# Designing a minibinder against a putative heavy metal transporter

The target is a putative heavy metal transporter from Gluconacetobacter diazotrophicus.

Target sequence, possibly a single domain: MNSRARAIRNGLRHRKDGAMDAITLKIGGMTCDGCASAVQKALERTNGVSTASVSMTPAPRAAVTYDPNLATPATLCTAVQDAGYDVTV

Starting binder: SLERMKRAVRRDRERLGSLEPIERIRRVAARVAAQGFAHVAFLHRLLQRYRDKRRRGEPRERIEHTGFAILDALDALPPEERRALERAAAQ

Folding the sequences together gives this model.
């Protein structure tokens, strides 16, 4: 049983949170191989993120699904910025 | 060595002590980045941001996130760039 299951056990997920939000973040400064993995890892470390998928074509972007009770577009952007990349919504 | 650099970054994330070990790594990375190695240039920018966050007193979480990014960047160095960085660090 992983840490996500323990968080659910503590009751926050009983609030009928079947409505994950989704957002696409436009990423700048991705100039190297492996950058997509770094951005994905940074987003996945962020509390409230369920999935993160980074695409390089036609332009670098991250598709993120997240729990709006735990994360906001601003916190997702901060995570990308802390990983060293530029970001807009 | 690369492992010594990684240990220094991990230690600073945990303790937020003297910036000297981080700045030493940054100066080495700056020299190697000047030779045109793109992944080391990115590593150098992360080290600059880490130092700046430490100096500004930003929240520990924000500093730690950049610390994780530095460790990821070190692990992702192409072999030639890793060798260049390690050679420079040994000087």
């Amino acid at each position: 049983m992983n840490s996500r299951a323990r968080a659910i056990r503590n009751g926050l997920r009983h609030r009928k949170d079947g409505a994950m939000d989704a957002i696409t973040l436009k990423i700048g400064g991705m100039t190297c191989d492996g950058c997509a993995s770094a951005v994905q890892k940074a987003l996945e470390r962020t509390n409230g993120v369920s999935t993160a998928s980074v695409s390089m074509t036609p332009a670098p972007r991250a598709a993120v699904t997240y729990d709006p009770n735990l994360a906001t577009p601003a916190t997702l952007c901060t995570a990308v910025q802390d990983a060293g990349y530029d970001v807009t919504v | 060595s690369l492992e010594r650099m990684k240990r220094a970054v991990r230690r600073d994330r945990e303790r937020l002590g003297s910036l000297e070990p981080i700045e030493r790594i940054r100066r080495v990375a700056a020299r190697v980045a000047a030779q045109g190695f793109a992944h080391v240039a990115f590593l150098h920018r992360l080290l600059q941001r880490y130092r700046d966050k430490r100096r500004r007193g930003e929240p520990r979480e924000r500093i730690e996130h950049t610390g994780f990014a530095i460790l990821d960047a070190l692990d992702a160095l192409p072999p030639e760039e890793r060798r260049a960085l390690e050679r420079a660090a040994a000087q």

Every structure and binding outcome here is a computed prediction, with no measurement behind it.

## Round 1: D72Q

In terms of predicted binding, D72Q is a step backward from the parent sequence. D72, on the binder's helix 4, forms a salt bridge with target R45, and the mutant cannot be placed reliably. Glutamine can hydrogen-bond but is neutral, so the lost charge is the likely cause.

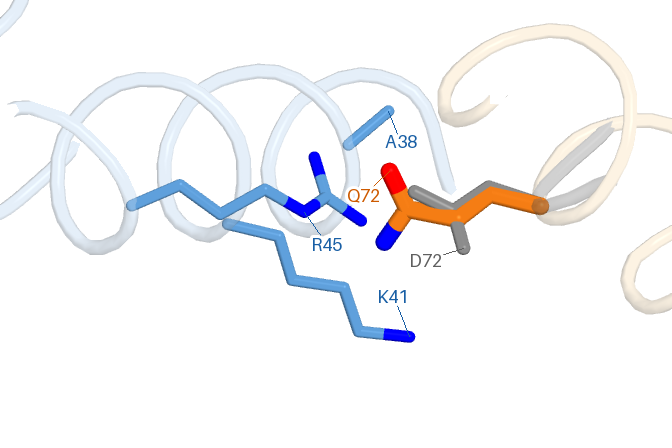
D72Q laid onto the parent's pose near target A38, K41 and R45, with the old side chain gray, the new one orange and target residues blue. Only one of the repeated predictions is pictured each time, with dashes for its possible hydrogen bonds; the text counts only contacts that most of the models share.

## Round 2: F42M

The computed verdict on F42M is detrimental. F42, on binder helix 3, rests against G84 and Y85 in a target loop; with methionine, no dependable pose emerges. Glycine leaves its backbone exposed, and a flat, rigid ring plausibly covers that surface better than a flexible chain.

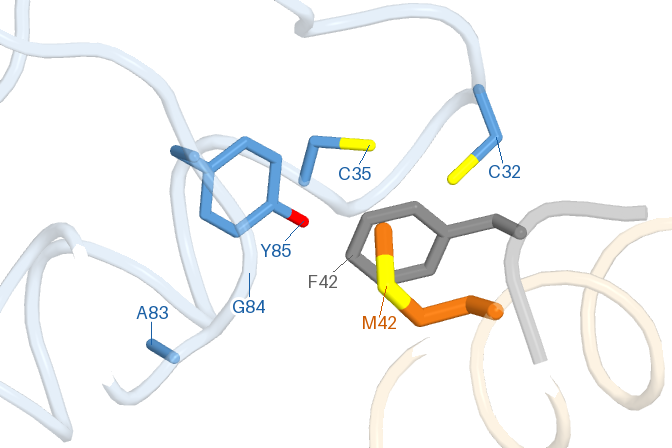
F42M near target A83, G84 and Y85.

## Round 3: F42Q/R49Y/R62Y/A69I

When you put F42Q/R49Y/R62Y/A69I into the binder, predicted affinity falls. Besides F42, this replaces R49, which hydrogen-bonds to the target's G84 backbone, R62, which pairs with target D82, and A69, which touches target A83. The resulting pose is uncertain, and no single mutation can be blamed.

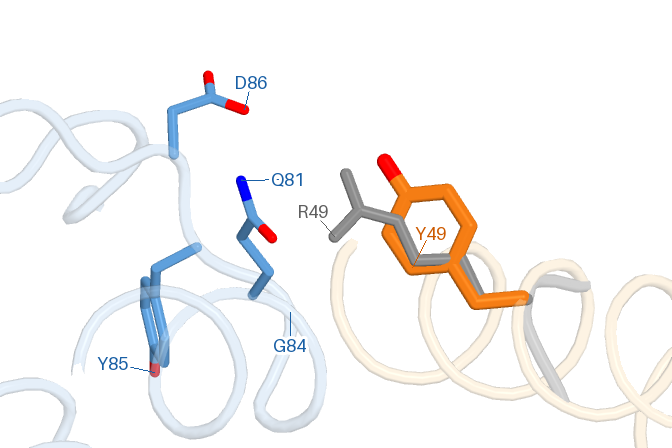
R49Y laid onto the parent's pose near target Q81, G84 and Y85.

## Round 4: R45K

R45K probably makes no difference to modelled binding. The binder's own R45, on helix 3, has no lasting contact, whereas lysine donates a hydrogen bond to the target's G84 backbone. A new contact need not bring a net gain, and the parent sequence stays.

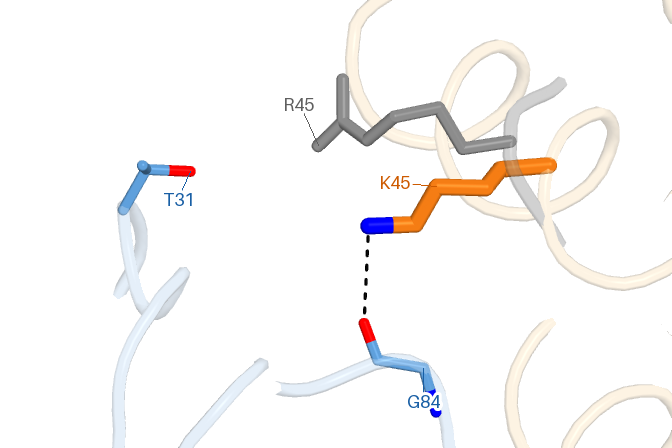
Binder R45K near target T31 and G84.

## Round 5: R45Q/A69K

Predicted binding deteriorates after R45Q/A69K, and the binder's placement becomes unclear. Binder R45 has no stable contact to lose, while A69 lies against target A83, where a long, charged lysine may not fit. That makes A69K the likelier culprit, though it is not tested alone.

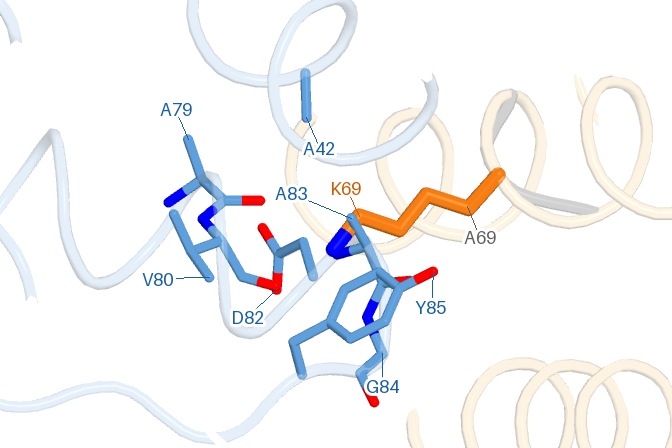
A69K laid onto the parent's pose near target A79, D82 and A83.

## Round 6: R62K

For predicted binding, R62K is a step back. R62, on binder helix 4, lies along target T78 and D82 and forms a salt bridge with the latter. Lysine keeps the charge yet yields no trustworthy pose, suggesting that arginine's reach or its broad guanidinium group matters.

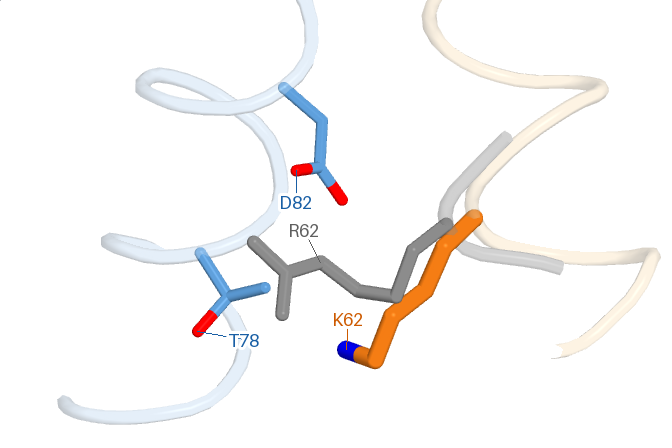
R62K beside target T78 and D82.

## Round 7: H65R

H65R comes out as strongly beneficial in the prediction. On binder helix 4, H65 merely leans against target D82. Arginine keeps that contact, adds a salt bridge to D82 and reaches target A79. Replacing a mostly neutral histidine with a longer, positive side chain apparently outweighs the loss of binder R49's packing against target G84. This variant becomes the parent sequence.

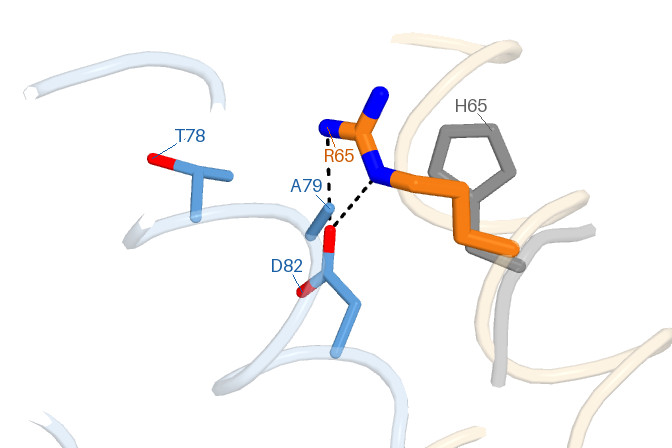
H65R beside target T78, A79 and D82.

## Round 8: F42Y/R65Q

Put F42Y/R65Q into the binder and expected affinity falls sharply, with no reliable pose. Glutamine cannot supply R65's salt bridge to target D82, and tyrosine adds a hydroxyl to the ring lying against target G84 and Y85. Either change could contribute.

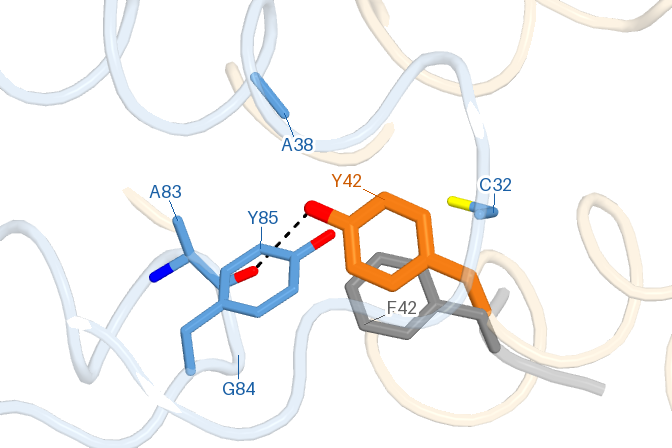
F42Y near target A83, G84 and Y85.

## Round 9: D72Q

D72Q, now on the H65R parent, probably impairs modelled binding severely. This time there is a pose to read. Q72 touches target A38 and K41, but the salt bridge to target R45 is gone, and binder R13 sits near that like charge. As in round 1, the position appears to need an acid.

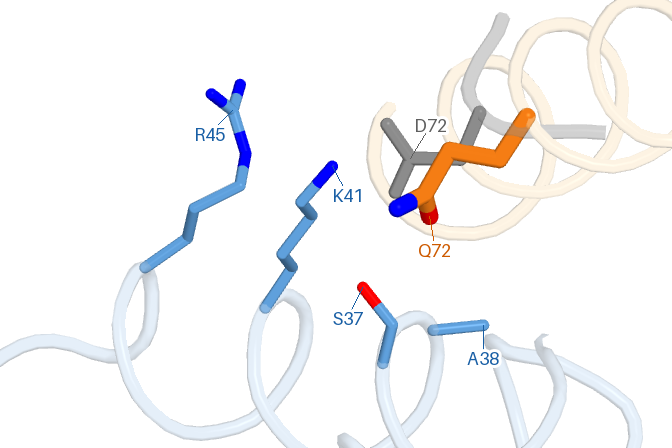
D72Q near target A38, K41 and R45.

## Round 10: F68R

Computed binding deteriorates greatly after F68R. F68, on binder helix 4, lies against target R45. Arginine maintains the contact but brings two positive charges together, which probably explains the loss. A new hydrogen bond from binder R49 to the target's Q81 backbone does not compensate.

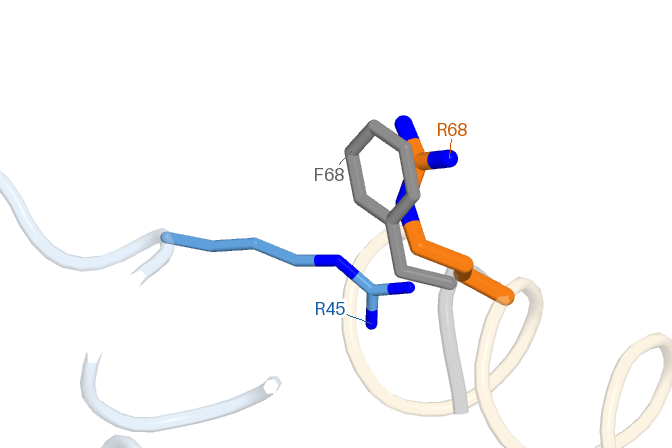
F68R next to target R45.

## Round 11: H39Y/R62H

In predicted binding, H39Y/R62H is a large step backward. H39, on binder helix 3, touches C32 in a target loop, and R62 pairs with target D82. The variant has no well-defined pose. Since even lysine falls short at 62, the shorter histidine is suspect, and the effect of H39Y remains unknown.

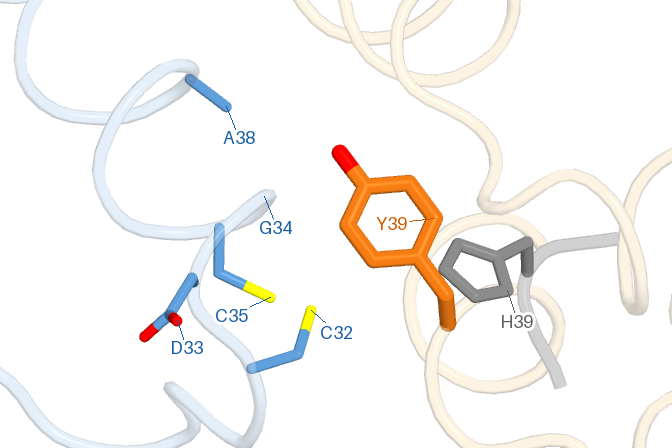
H39Y near target C32, D33 and C35.

## Round 12: R49K/E58A

The modelled verdict on R49K/E58A is beneficial. By now binder R49 only grazes target Q81, G84 and Y85, whereas lysine settles against G84. Binder position 58, in a loop, has no persistent target contact as either residue, though removing an acid could favor the approach to target D82. The credit cannot be divided, and both mutations enter the parent sequence.

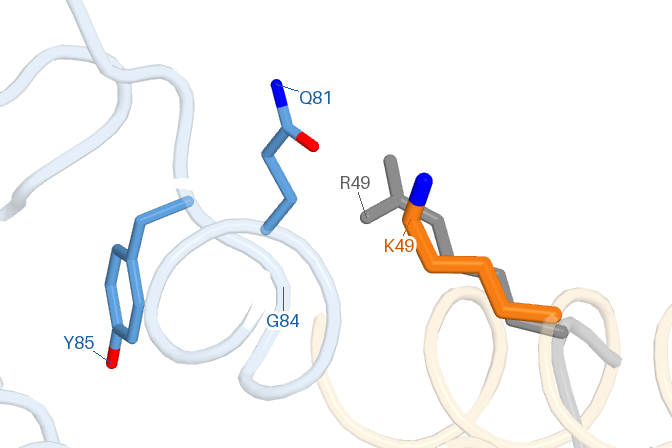
R49K near target Q81, G84 and Y85.

## Round 13: F42I/R62H/T66R/A69Y

With F42I/R62H/T66R/A69Y in the binder, predicted affinity drops steeply. I42 keeps target Y85 but loses G84, and H62 lets go of the target. R66 trades threonine's hydrogen bond to the target's D82 backbone for a salt bridge, while Y69 spreads across target A42, D82 and A83.

The pose shifts. Binder H39 and L46 gain contacts, but K49 leaves target G84, K53 loses its salt bridge to target D82, and R65 leaves target A79. The new contacts seem a poor exchange for the original arrangement.

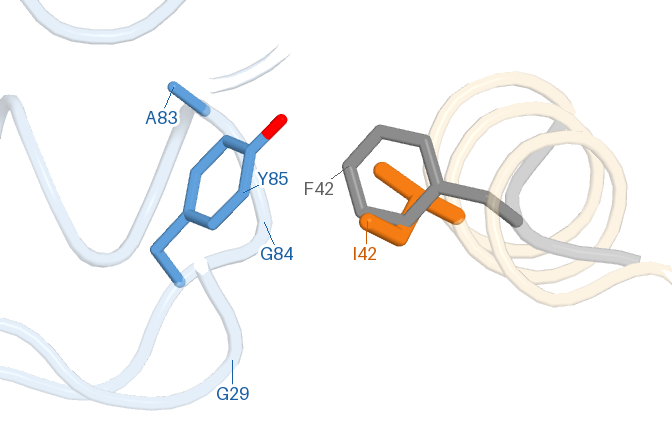
F42I near target A83, G84 and Y85.

## Round 14: F42L/R45F/R62Y/R65H

F42L/R45F/R62Y/R65H probably impairs computed binding badly, and leaves the pose unresolved. It removes two arginines paired with target D82 and the ring against target G84 and Y85. Binder R45, which in this parent hydrogen-bonds to the target's G84 backbone, becomes a side chain with no donor. These losses cannot be weighed separately.

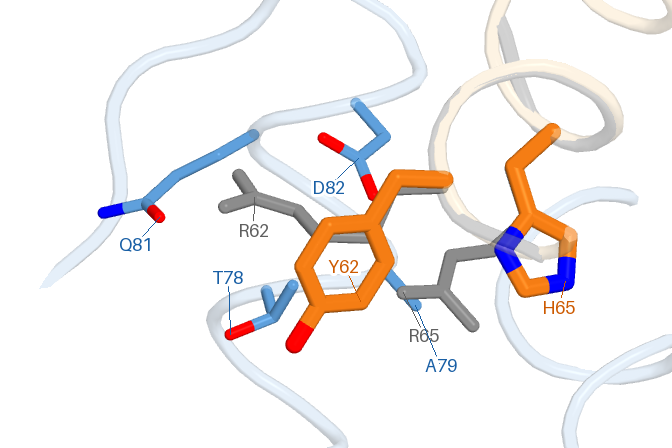
R62Y and R65H laid onto the parent's pose near target T78, A79 and D82.

## Round 15: K53L

Predicted binding deteriorates after K53L. K53, on binder helix 3, forms a salt bridge with target D82, which leucine only brushes. Binder K49 also swaps its contact from target G84 to D82. The acid seems to benefit from this lysine even with R62 and R65 present.

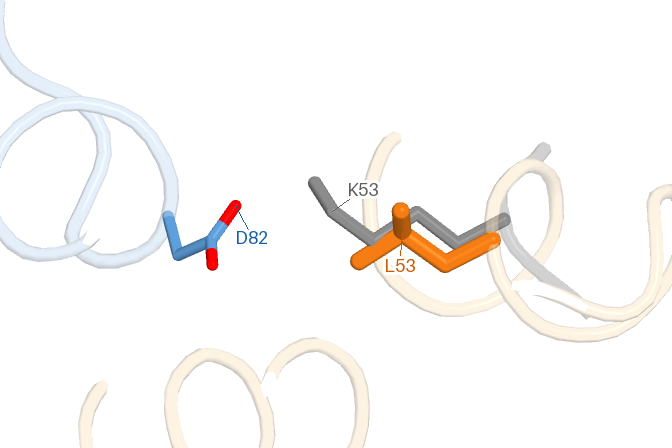
K53L beside target D82.

## Round 16: L46I

In modelled binding, L46I is a step down from the parent sequence. L46, on binder helix 3, skims target D82, A83 and G84, while isoleucine sits more firmly against A83. The contacts do not explain the loss; isoleucine's branching near the backbone may suit the helix less well.

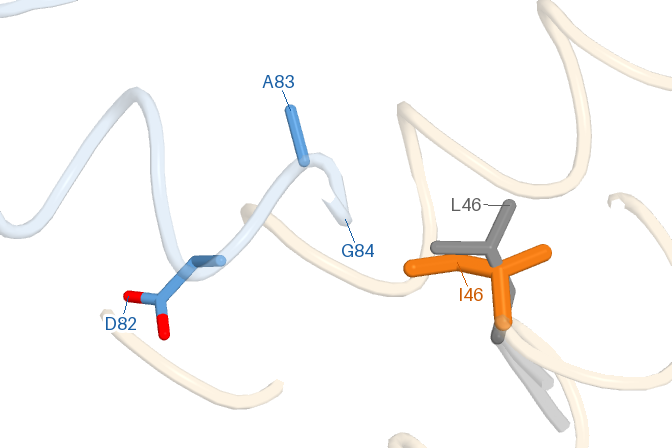
L46I near target D82, A83 and G84.

## Round 17: F42Y/L46F/K49E/F68Y

The prediction for F42Y/L46F/K49E/F68Y is strongly detrimental, with no credible pose. Binder positions 42, 46 and 49 all face target G84, so the added bulk could crowd that loop, and E49 may be repelled by nearby target D82. F68Y also alters the ring against target R45. None of these effects is isolated.

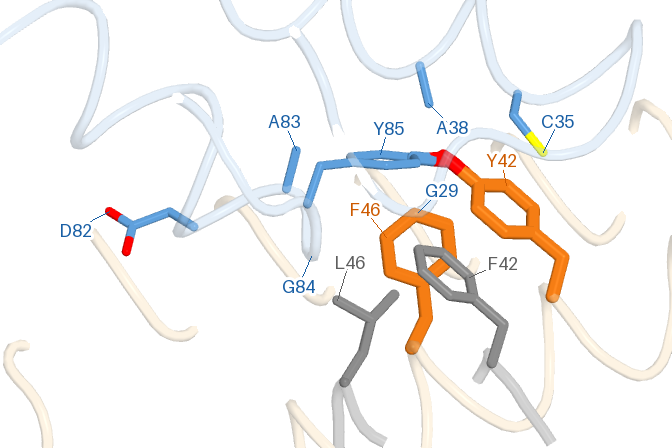
F42Y and L46F near target A83, G84 and Y85.

## Round 18: R45K/R56A/F68R/D72E

When you put R45K/R56A/F68R/D72E into the binder, predicted affinity rises. Binder K45 preserves the hydrogen bond to the target's G84 backbone, and position 56 on helix 3 has no regular contact before or after. E72 keeps the salt bridge to target R45, and binder K53 adds packing against target D82.

R68 still sits against the like-charged target R45, an arrangement that fares badly in round 10. The longer acid at 72 might offset both arginines, but the contacts do not establish this, and no one mutation earns the credit. All four are carried forward.

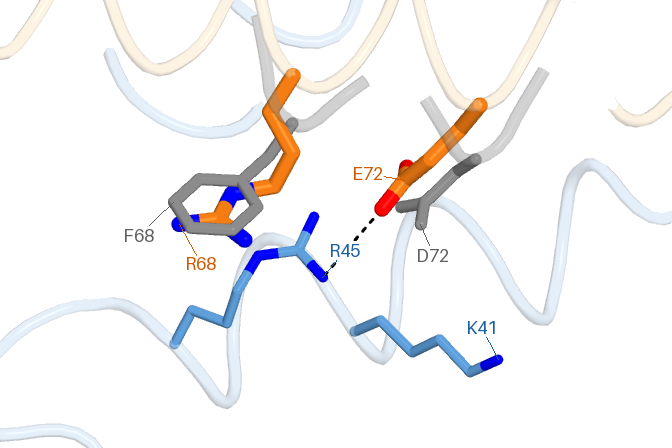
F68R and D72E near target K41 and R45.

## Round 19: L46P/K49L/K53Q/R68E

L46P/K49L/K53Q/R68E probably causes a large loss of modelled binding, and no convincing pose remains. Proline is likely to disrupt binder helix 3, L49 replaces the lysine against target G84, and Q53 lacks the charge to pair with target D82. E68 could in principle complement target R45, but any benefit is hidden by the other changes.

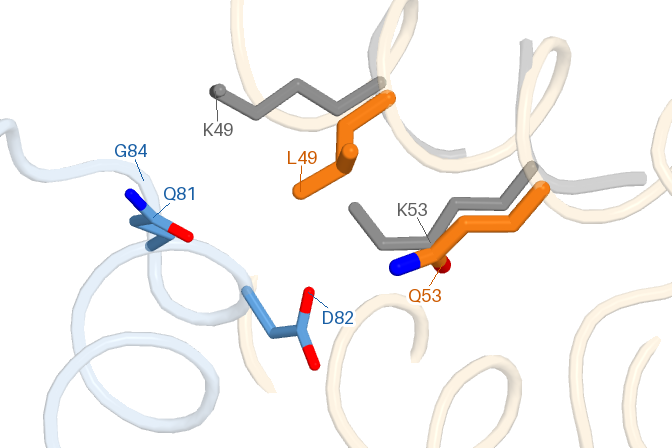
K49L and K53Q laid onto the parent's pose near target Q81, D82 and G84.

## The best design

The best design comes from round 18 and carries R45K/R49K/R56A/E58A/H65R/F68R/D72E. It is predicted to bind far better than the starting sequence, with a confidently modelled interface.

Final sequence: SLERMKRAVRRDRERLGSLEPIERIRRVAARVAAQGFAHVAFLHKLLQKYRDKRRAGAPRERIERTGRAILEALDALPPEERRALERAAAQ

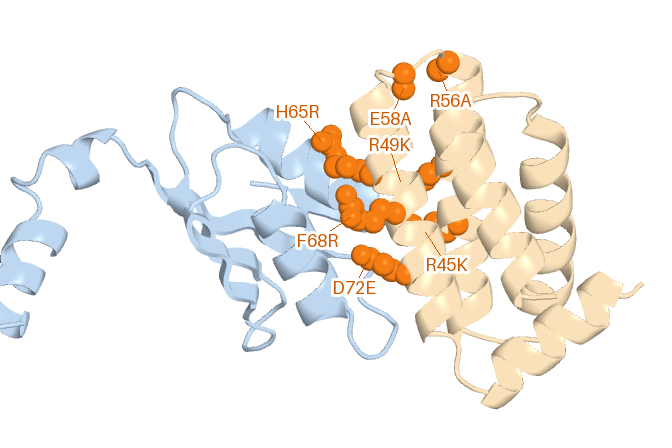
The final complex, with the target pale blue, the binder pale orange and side chains that differ from the start as orange spheres.

## What this target wants from a binder

Above all, the predictions favor positive side chains around target D82: lysine at binder position 53 and arginines at 62 and 65, which also lie against target T78 and A79 respectively. H65R is the clearest single gain, and R62K suggests that charge alone is not enough. Binder T66 adds a hydrogen bond to the D82 backbone.

At the target's G84 and Y85 loop, they favor phenylalanine at binder position 42, with leucine rather than isoleucine at 46. The best design uses lysines at 45 and 49 to meet G84, although neither is shown to help alone. It also keeps H39 against target C32 and a small A69 against target A83, positions changed only in combinations that fare worse.

Opposite target R45, the predictions favor an acid at binder position 72. At neighboring position 68, phenylalanine is far better than arginine as a lone choice; arginine appears in an improved design only alongside R45K/R56A/D72E.

The changes to avoid are neutralizing position 72, stripping positive charge from around target D82, and replacing F42. Bulky residues at 69 and proline within helix 3 also look risky, though that evidence comes from combined mutations.